The target is an HNH homing endonuclease, or possibly one domain of it, from a family of DNA-cutting enzymes. Its binding site is made mostly of loops and strands, with hydrophobic side chains lying among polar groups. All structures and binding outcomes described here are computed, not measured.

Target sequence: MKRYCDEHPEEWKDLVYMGVEMPGYEVSSYGRIRNKKTGKIYRESVAGRSGGYAVARIRDPYGNKTSSGSRVKSLSIYIHRAKAEAFIPNVNNLPFVNHIDGNKRNHDLYNLEWVTQSENQIHALTHGLSSCYGDAHHWAKLTKDQIEEIKTLKGTGSAAKIAKIYDVNAETVRRIWIGKQRSKNIQ

Starting sequence of the 64-residue minibinder: MSLLYMVQKAWLVTAARGQFGRSPEEAERIAERVLDRLADEGRFSNDPQELWDALTAFLEEERR

Predicted structure:
Amino acid sequence: MKRYCDEHPEEWKDLVYMGVEMPGYEVSSYGRIRNKKTGKIYRESVAGRSGGYAVARIRDPYGNKTSSGSRVKSLSIYIHRAKAEAFIPNVNNLPFVNHIDGNKRNHDLYNLEWVTQSENQIHALTHGLSSCYGDAHHWAKLTKDQIEEIKTLKGTGSAAKIAKIYDVNAETVRRIWIGKQRSKNIQ
Amino acid sequence: MSLLYMVQKAWLVTAARGQFGRSPEEAERIAERVLDRLADEGRFSNDPQELWDALTAFLEEERR
């Protein structure tokens, strides 16, 4: 697999995140976040449930405080987004940064691309990616579109077979198929 | 004027202009209304997918 870091030295640019300047912070082409003044490199961690995105937490560069007034607020920086904004031109103002290989932790610059919402969702379905919303109930790992897709698969295979495809348990699929009321099971 | 609000608004304005063809002034109003709704719902995320879902839900309701 070809990697950007194997072919290019690390470069640093001022951090701009979701279009907002973050004074005093830099992002590198390798995905490191640093404070320009102190040189501190912020620890990479993972946001969300297992398989979530690489993030770094920074202090609010504008000095806003918590409601108690004793500590400066922090912001989670999604590293793939910060890298793409700094190093991958977005001439068409596309809203999402996609991981080409489907691995949310692989933020190598060769693995990132700007995409539309529809492209992002199609790619997620193709690579078995799902977004997590809310608590750890049976279908918390499924997007709305994936739930609708599962509904259309009723009668084409067993709940266990479908559940394996979407990486959920069979009960989750069965609950989706049963639905709310009997008269609405067809939908 | 929180940093989270600044980030959310900047993203929403860009999306409304670039993906939905709205004027700068209209995009600003749309972004503010979407953020008001998110605040009322207790949702305070800078996740682009959550912002996109909120924006599109708002725009669908606007079509009536």
């Amino acid at each position: 697999m070809k990697r950007y870091c194997d072919e290019h030295p690390e470069e640093w640019k001022d951090l701009v995140y979701m279009g907002v300047e973050m004074p005093g912070y830099e992002v590198s082409s390798y995905g490191r976040i640093r404070n320009k003044k102190t040189g501190k490199i912020y620890r990479e961690s993972v946001a969300g449930r297992s398989g979530g995105y690489a993030v770094a937490r920074i202090r609010d560069p504008y000095g806003n405080k918590t409601s108690s007034g004793s500590r400066v607020k922090s912001l989670s920086i999604y590293i793939h987004r910060a890298k793409a904004e700094a190093f991958i031109p977005n001439v068409n103002n596309l809203p999402f940064v996609n991981h080409i290989d489907g691995n949310k932790r692989n933020h190598d610059l060769y693995n990132l691309e700007w995409v539309t919402q529809s492209e992002n969702q199609i790619h997620a379905l193709t690579h078995g990616l799902s977004s997590c919303y809310g608590d750890a109930h049976h279908w918390a790992k499924l997007t709305k579109d994936q739930i609708e897709e599962i509904k259309t698969l009723k009668g084409t295979g067993s709940a266990a077979k479908i559940a394996k495809i979407y990486d959920v348990n069979a009960e989750t699929v069965r609950r989706i198929w049963i639905g709310k009321q009997r008269s609405k099971n067809i939908q | 004027m929180s940093l989270l609000y600044m980030v959310q608004k900047a993203w929403l304005v860009t999306a409304a202009r670039g993906q939905f063809g709205r004027s700068p002034e209209e995009a600003e109003r749309i972004a503010e209304r979407v953020l008001d709704r998110l605040a009322d719902e207790g949702r305070f995320s800078n996740d682009p997918q959550e912002l996109w879902d909120a924006l599109t839900a708002f725009l669908e309701e606007e079509r009536r």

The binder's first helix lies against target Met18, Val20 and Pro95, and its third helix against target Pro95, Phe96 and Gln117. Each trial mutates the best binder so far, called the parent sequence, and is judged against it.

Trial 1 is Ala10Lys + Trp11Phe, in the first helix. Ala10 only grazes target Met18 and Val20, while Trp11 rests on Met18 and Pro95 and hydrogen-bonds to the latter's backbone. The pair is predicted to be beneficial and is carried forward. Lys10 lies against target Gly19 and Val20, and Phe11 gives up the hydrogen bond but adds target Arg81, which binder Pro48 now also touches. Broader packing may outweigh the lost bond, though neither mutation can be credited alone.

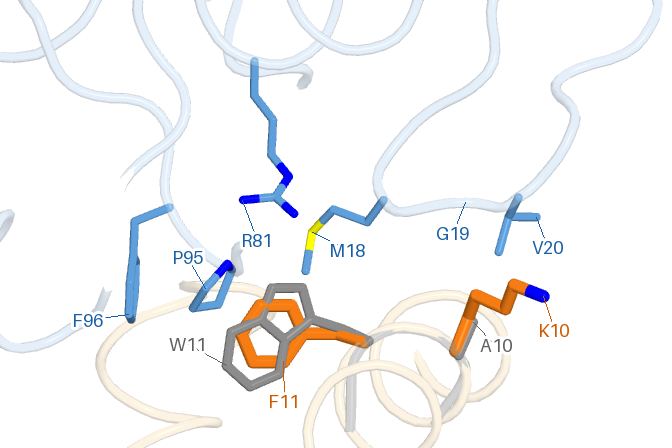
Ala10Lys + Trp11Phe, with old side chains in gray, new ones in orange, and target residues including Met18, Val20, Arg81 and Pro95 in blue. In every panel, a dashed line is a polar contact in that particular model; the text follows the consensus of the predictions, so the two can differ.

Trial 2 makes Phe11Met + Gln49Trp. Phe11 touches target Met18, Arg81 and Pro95; Gln49, in the third helix, meets target Phe96 and hydrogen-bonds to Gln117. The variant is predicted to bind far worse. No reliable complex emerges, so either the lost ring at 11 or the added bulk at 49 could be responsible.

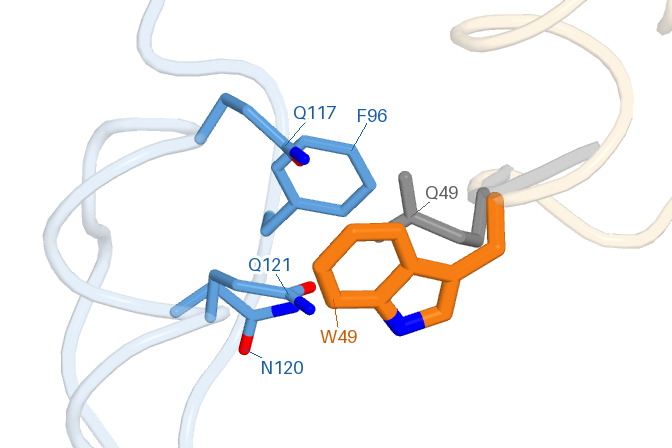
Gln49Trp, overlaid on the parent's pose, near target Phe96, Gln117, Asn120 and Gln121.

In trial 3, Met1Ala + Trp52Ile changes the first residue, whose backbone hydrogen-bonds to target Asn64, and a third-helix tryptophan spanning target Pro95, Phe96 and Gln117. The effect is predicted to be strongly deleterious. The binder's placement becomes uncertain, but isoleucine plausibly cannot cover the surface that the broad indole ring does.

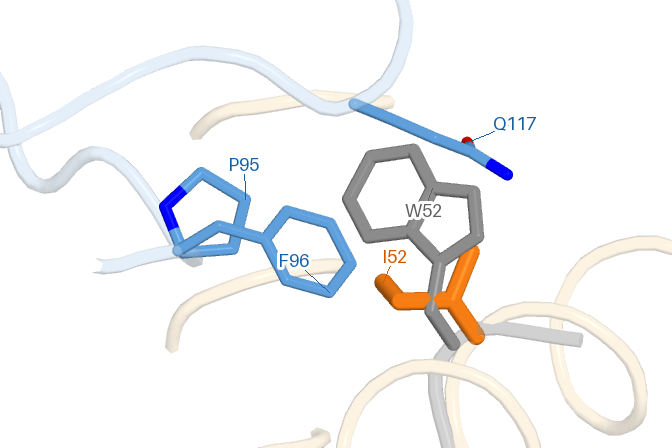
Trp52Ile beside target Pro95, Phe96 and Gln117.

Trial 4, Leu51Tyr, alters a third-helix residue that just brushes target Met18. This binder is predicted to bind worse. Tyrosine makes no more contact than leucine, and binder Phe11 loses its packing against Met18, suggesting that the larger ring disturbs its surroundings.

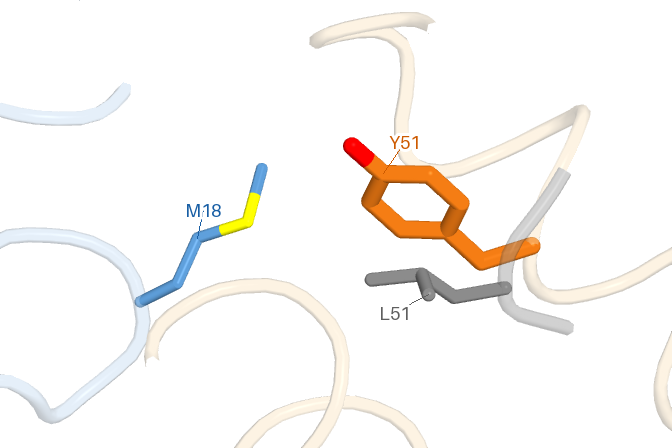
Leu51Tyr near target Met18.

Trial 5 tests Val7Ile + Gln49Pro. Val7, in the first helix, sits on target Met18 and Val20, and Gln49 engages target Phe96 and Gln117. The combination is predicted to be neutral, and the parent sequence stays. Ile7 additionally reaches target Met22 and Leu75, while Pro49 keeps Phe96 without the bond to Gln117. Binder Gln19 gains a hydrogen bond to the target Asn92 backbone, but Phe11 and Pro48 leave target Arg81. Gains and losses may cancel.

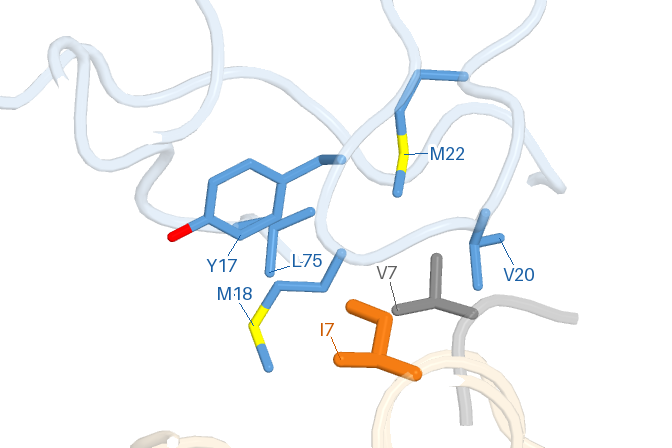
Val7Ile among target Met18, Val20, Met22 and Leu75.

Trial 6, Val7Trp + Lys10Leu, replaces the valine on target Met18 and Val20 and the lysine on target Gly19 and Val20. These mutations are predicted to be strongly deleterious, leaving no dependable bound structure. Tryptophan may be too large for position 7, although losing the lysine could also matter.

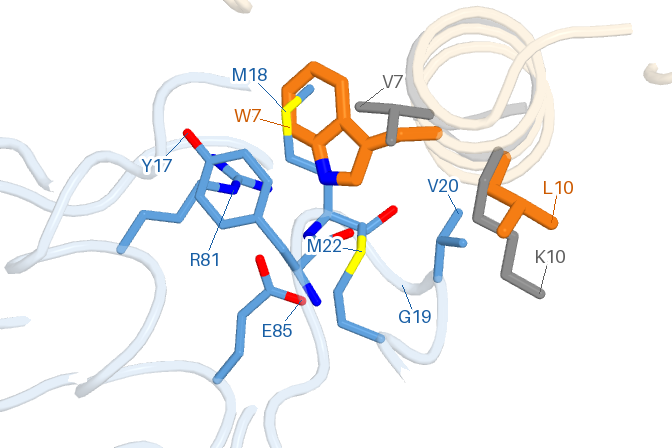
Val7Trp + Lys10Leu, overlaid on the parent's pose, near target Met18, Gly19, Val20 and Met22.

Trial 7 introduces Met1Ile + Pro48Phe. The Met1 backbone bonds to target Asn64, and Pro48, early in the third helix, nestles among target Met18, Tyr78, Arg81 and Phe96. The variant is predicted to bind far worse and cannot be placed reliably. Proline is compact and suits the start of a helix, so phenylalanine might upset both fit and local shape.

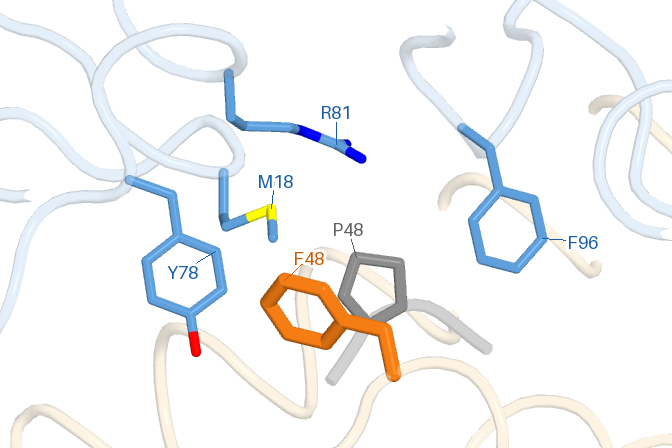
Pro48Phe among target Met18, Tyr78, Arg81 and Phe96.

Trial 8 is Val7Ala + Thr14Asn, both in the first helix. Val7 contacts target Met18 and Val20, whereas Thr14 hardly reaches target Asn93. The result is predicted to bind far better and becomes the parent sequence. The new residues keep much the same contacts, but the backbones of binder Leu3 and Leu4 now hydrogen-bond to target Asp60. Leu3 also trades target Leu75 for Pro23, and binder Met6 leaves target Tyr62. The smaller alanine may let the helix settle against Asp60, though a contribution from Asn14 cannot be excluded.

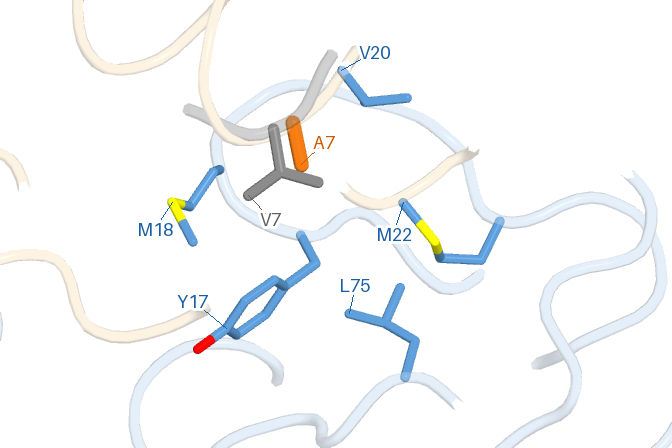
Val7Ala with target Met18, Val20, Met22 and Leu75.

In trial 9, Phe11Val + Phe44Tyr changes the ring lying on target Met18, Arg81 and Pro95, along with a loop residue that has no consistent target contact. The pair is predicted to be strongly deleterious. There is no trustworthy complex to inspect, but valine is short and a poor helix former, making it the likelier cause.

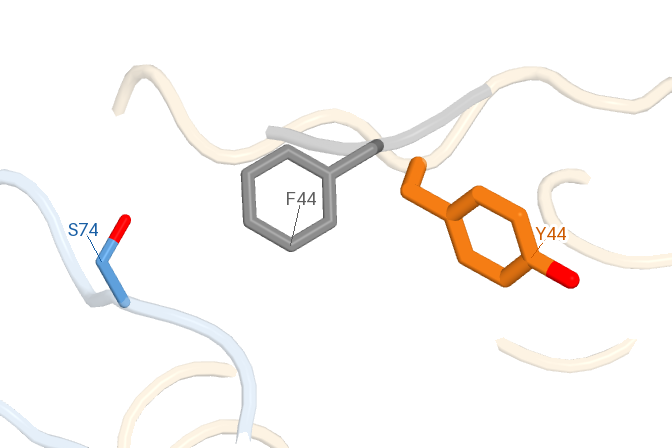
Phe44Tyr, overlaid on the parent's pose, near target Ser74.

Trial 10 makes Ala7Glu + Trp52Lys. Ala7 faces target Met18 and Val20, and Trp52 covers target Pro95, Phe96 and Gln117. This design is predicted to bind far worse, with no well-defined binding mode. Both mutations put charge against largely nonpolar surfaces, where shedding water is probably costly.

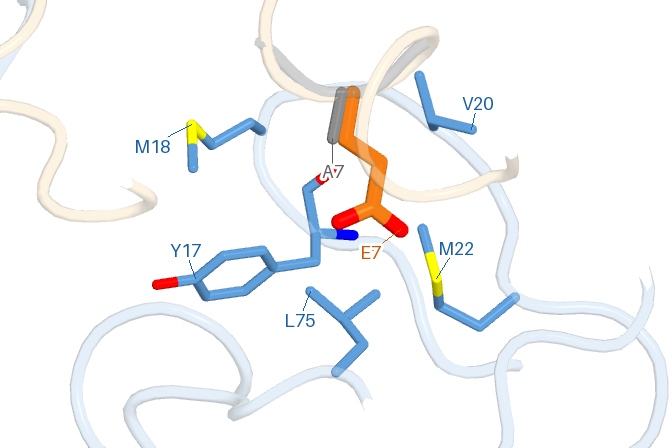
Ala7Glu, overlaid on the parent's pose, near target Met18, Val20, Met22 and Leu75.

Trial 11 tests Met1Gln + Ala7Ile. Met1 now only skims target Tyr62, while Ala7 rests on target Met18 and Val20. The change is predicted to be deleterious. Gln1 makes no lasting contact. Ile7 again reaches target Met22 and Leu75, but binder Leu3 and Leu4 lose their bonds to Asp60, and Leu3 leaves Pro23. This supports the inference that a small residue at 7 seats the helix better, even though a larger one touches more of the target.

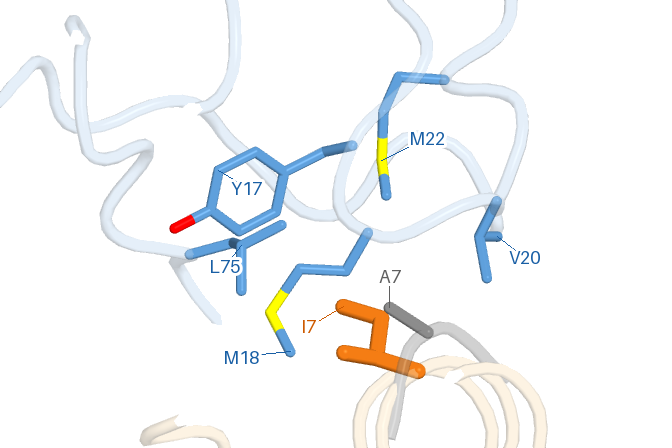
Ala7Ile among target Met18, Val20, Met22 and Leu75.

Trial 12, Phe11Asn + Asp47Glu, replaces the ring on target Met18, Arg81 and Pro95 and a loop aspartate lying against target Tyr78. The mutations are predicted to be strongly deleterious, and the bound arrangement is unresolved. A small polar amide probably substitutes poorly for the ring, though the longer acid at 47 may contribute.

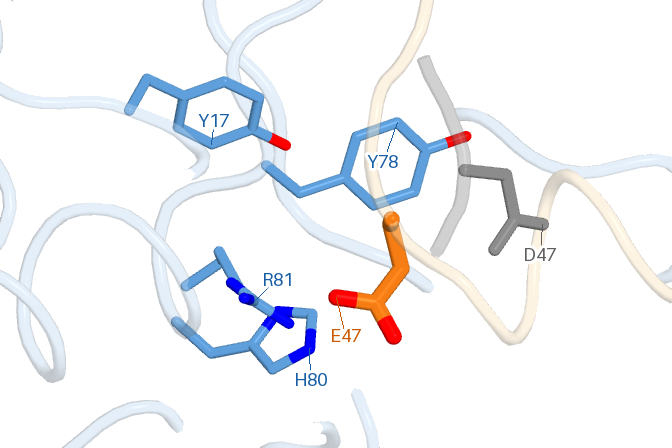
Asp47Glu near target Tyr17, Tyr78, His80 and Arg81.

Trial 13 introduces Gly18Phe at a first-helix position with no regular target contact. The mutation is predicted to be beneficial and is kept. Binder Phe18 lies against target Asn93, and neighboring Gln19 gains a hydrogen bond to that residue's backbone. The ring appears to extend the interface, and replacing glycine may also steady the helix.

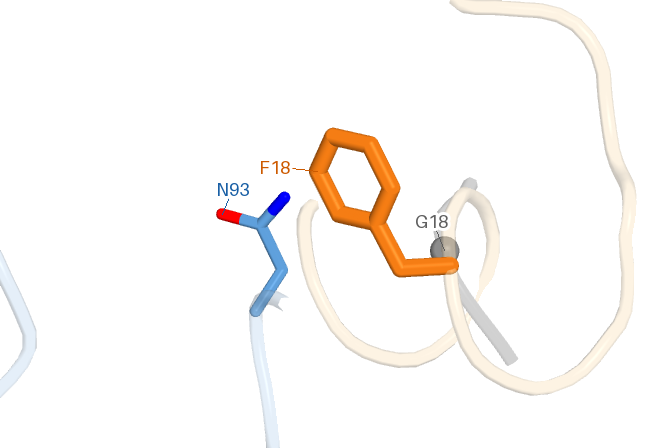
Gly18Phe beside target Asn93.

Trial 14 is Glu50Val + Leu51Ile, in the third helix. Glu50 has no persistent target partner, while Leu51 now rests on target Met18. The variant is predicted to bind better and becomes the parent sequence. Val50 also lacks a partner and Ile51 scarcely meets Met18, so their own contacts do not explain the gain. The effect may pass through the preceding binder loop, where Asn46 now packs against target Tyr78, Asp47 hydrogen-bonds to it, and Phe44 leaves target Lys65 and Thr66.

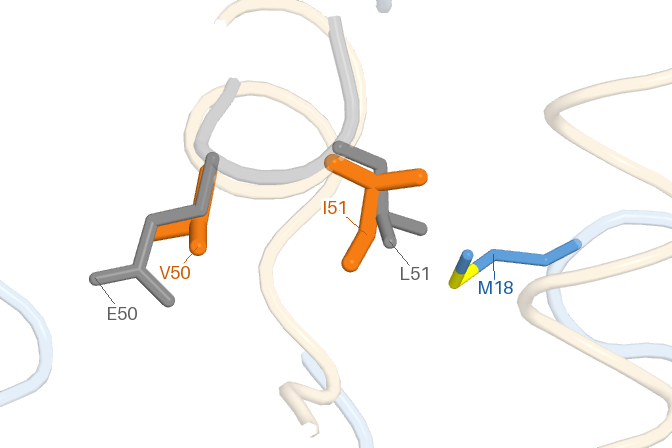
Glu50Val + Leu51Ile with target Met18.

Trial 15, Phe44Ser, changes a loop residue that now leans on target Asn64. It is predicted to be neutral and is not kept. Serine makes no stable target contact, which suggests that the ring's packing contributes little.

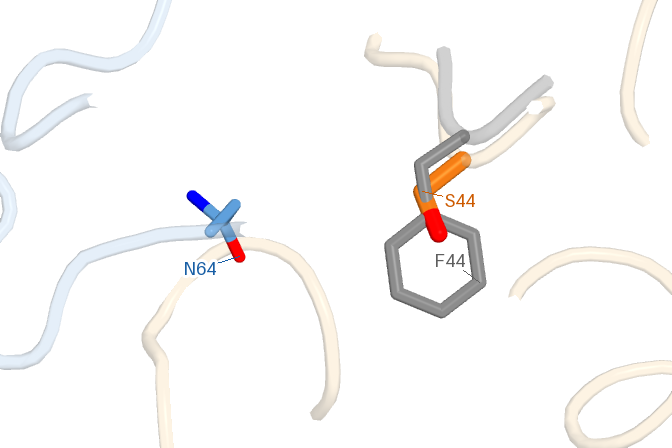
Phe44Ser near target Asn64.

The best design overall comes from trial 14 and carries Val7Ala + Ala10Lys + Trp11Phe + Thr14Asn + Gly18Phe + Glu50Val + Leu51Ile. It is predicted to bind far better than the starting design, and its interface is modeled with confidence.

Final sequence: MSLLYMAQKKFLVNAARFQFGRSPEEAERIAERVLDRLADEGRFSNDPQVIWDALTAFLEEERR

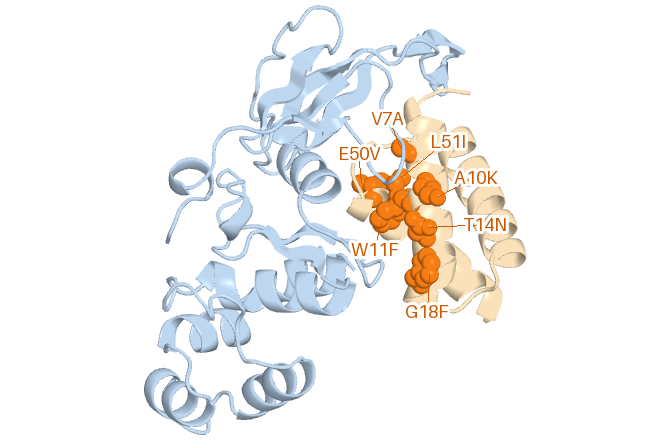
The final complex, with the target in pale blue, the binder in pale orange, and side chains that differ from the start as orange spheres.

Against this target, the predictions favor a binder that covers the hydrophobic surfaces at Met18 and Val20 and at Pro95 and Phe96, with hydrogen bonds around the edges. In the binder's first helix, they favor a small alanine at 7, with the backbone at 3 and 4 bonded to target Asp60. Lysine at 10 and phenylalanine at 11 continue the packing, while phenylalanine at 18 and glutamine at 19 engage target Asn93. Farther along, the favored design has polar Asn46 and Asp47 against target Tyr78, a compact proline at 48, an aliphatic residue at 51 and a broad tryptophan at 52. Position 44 appears tolerant.

The predictions disfavor tyrosine at 51. They also argue against bulk or charge at 7, nonaromatic residues at 11, and replacing Pro48 or Trp52, although these warnings rest on paired mutations whose separate effects are unknown.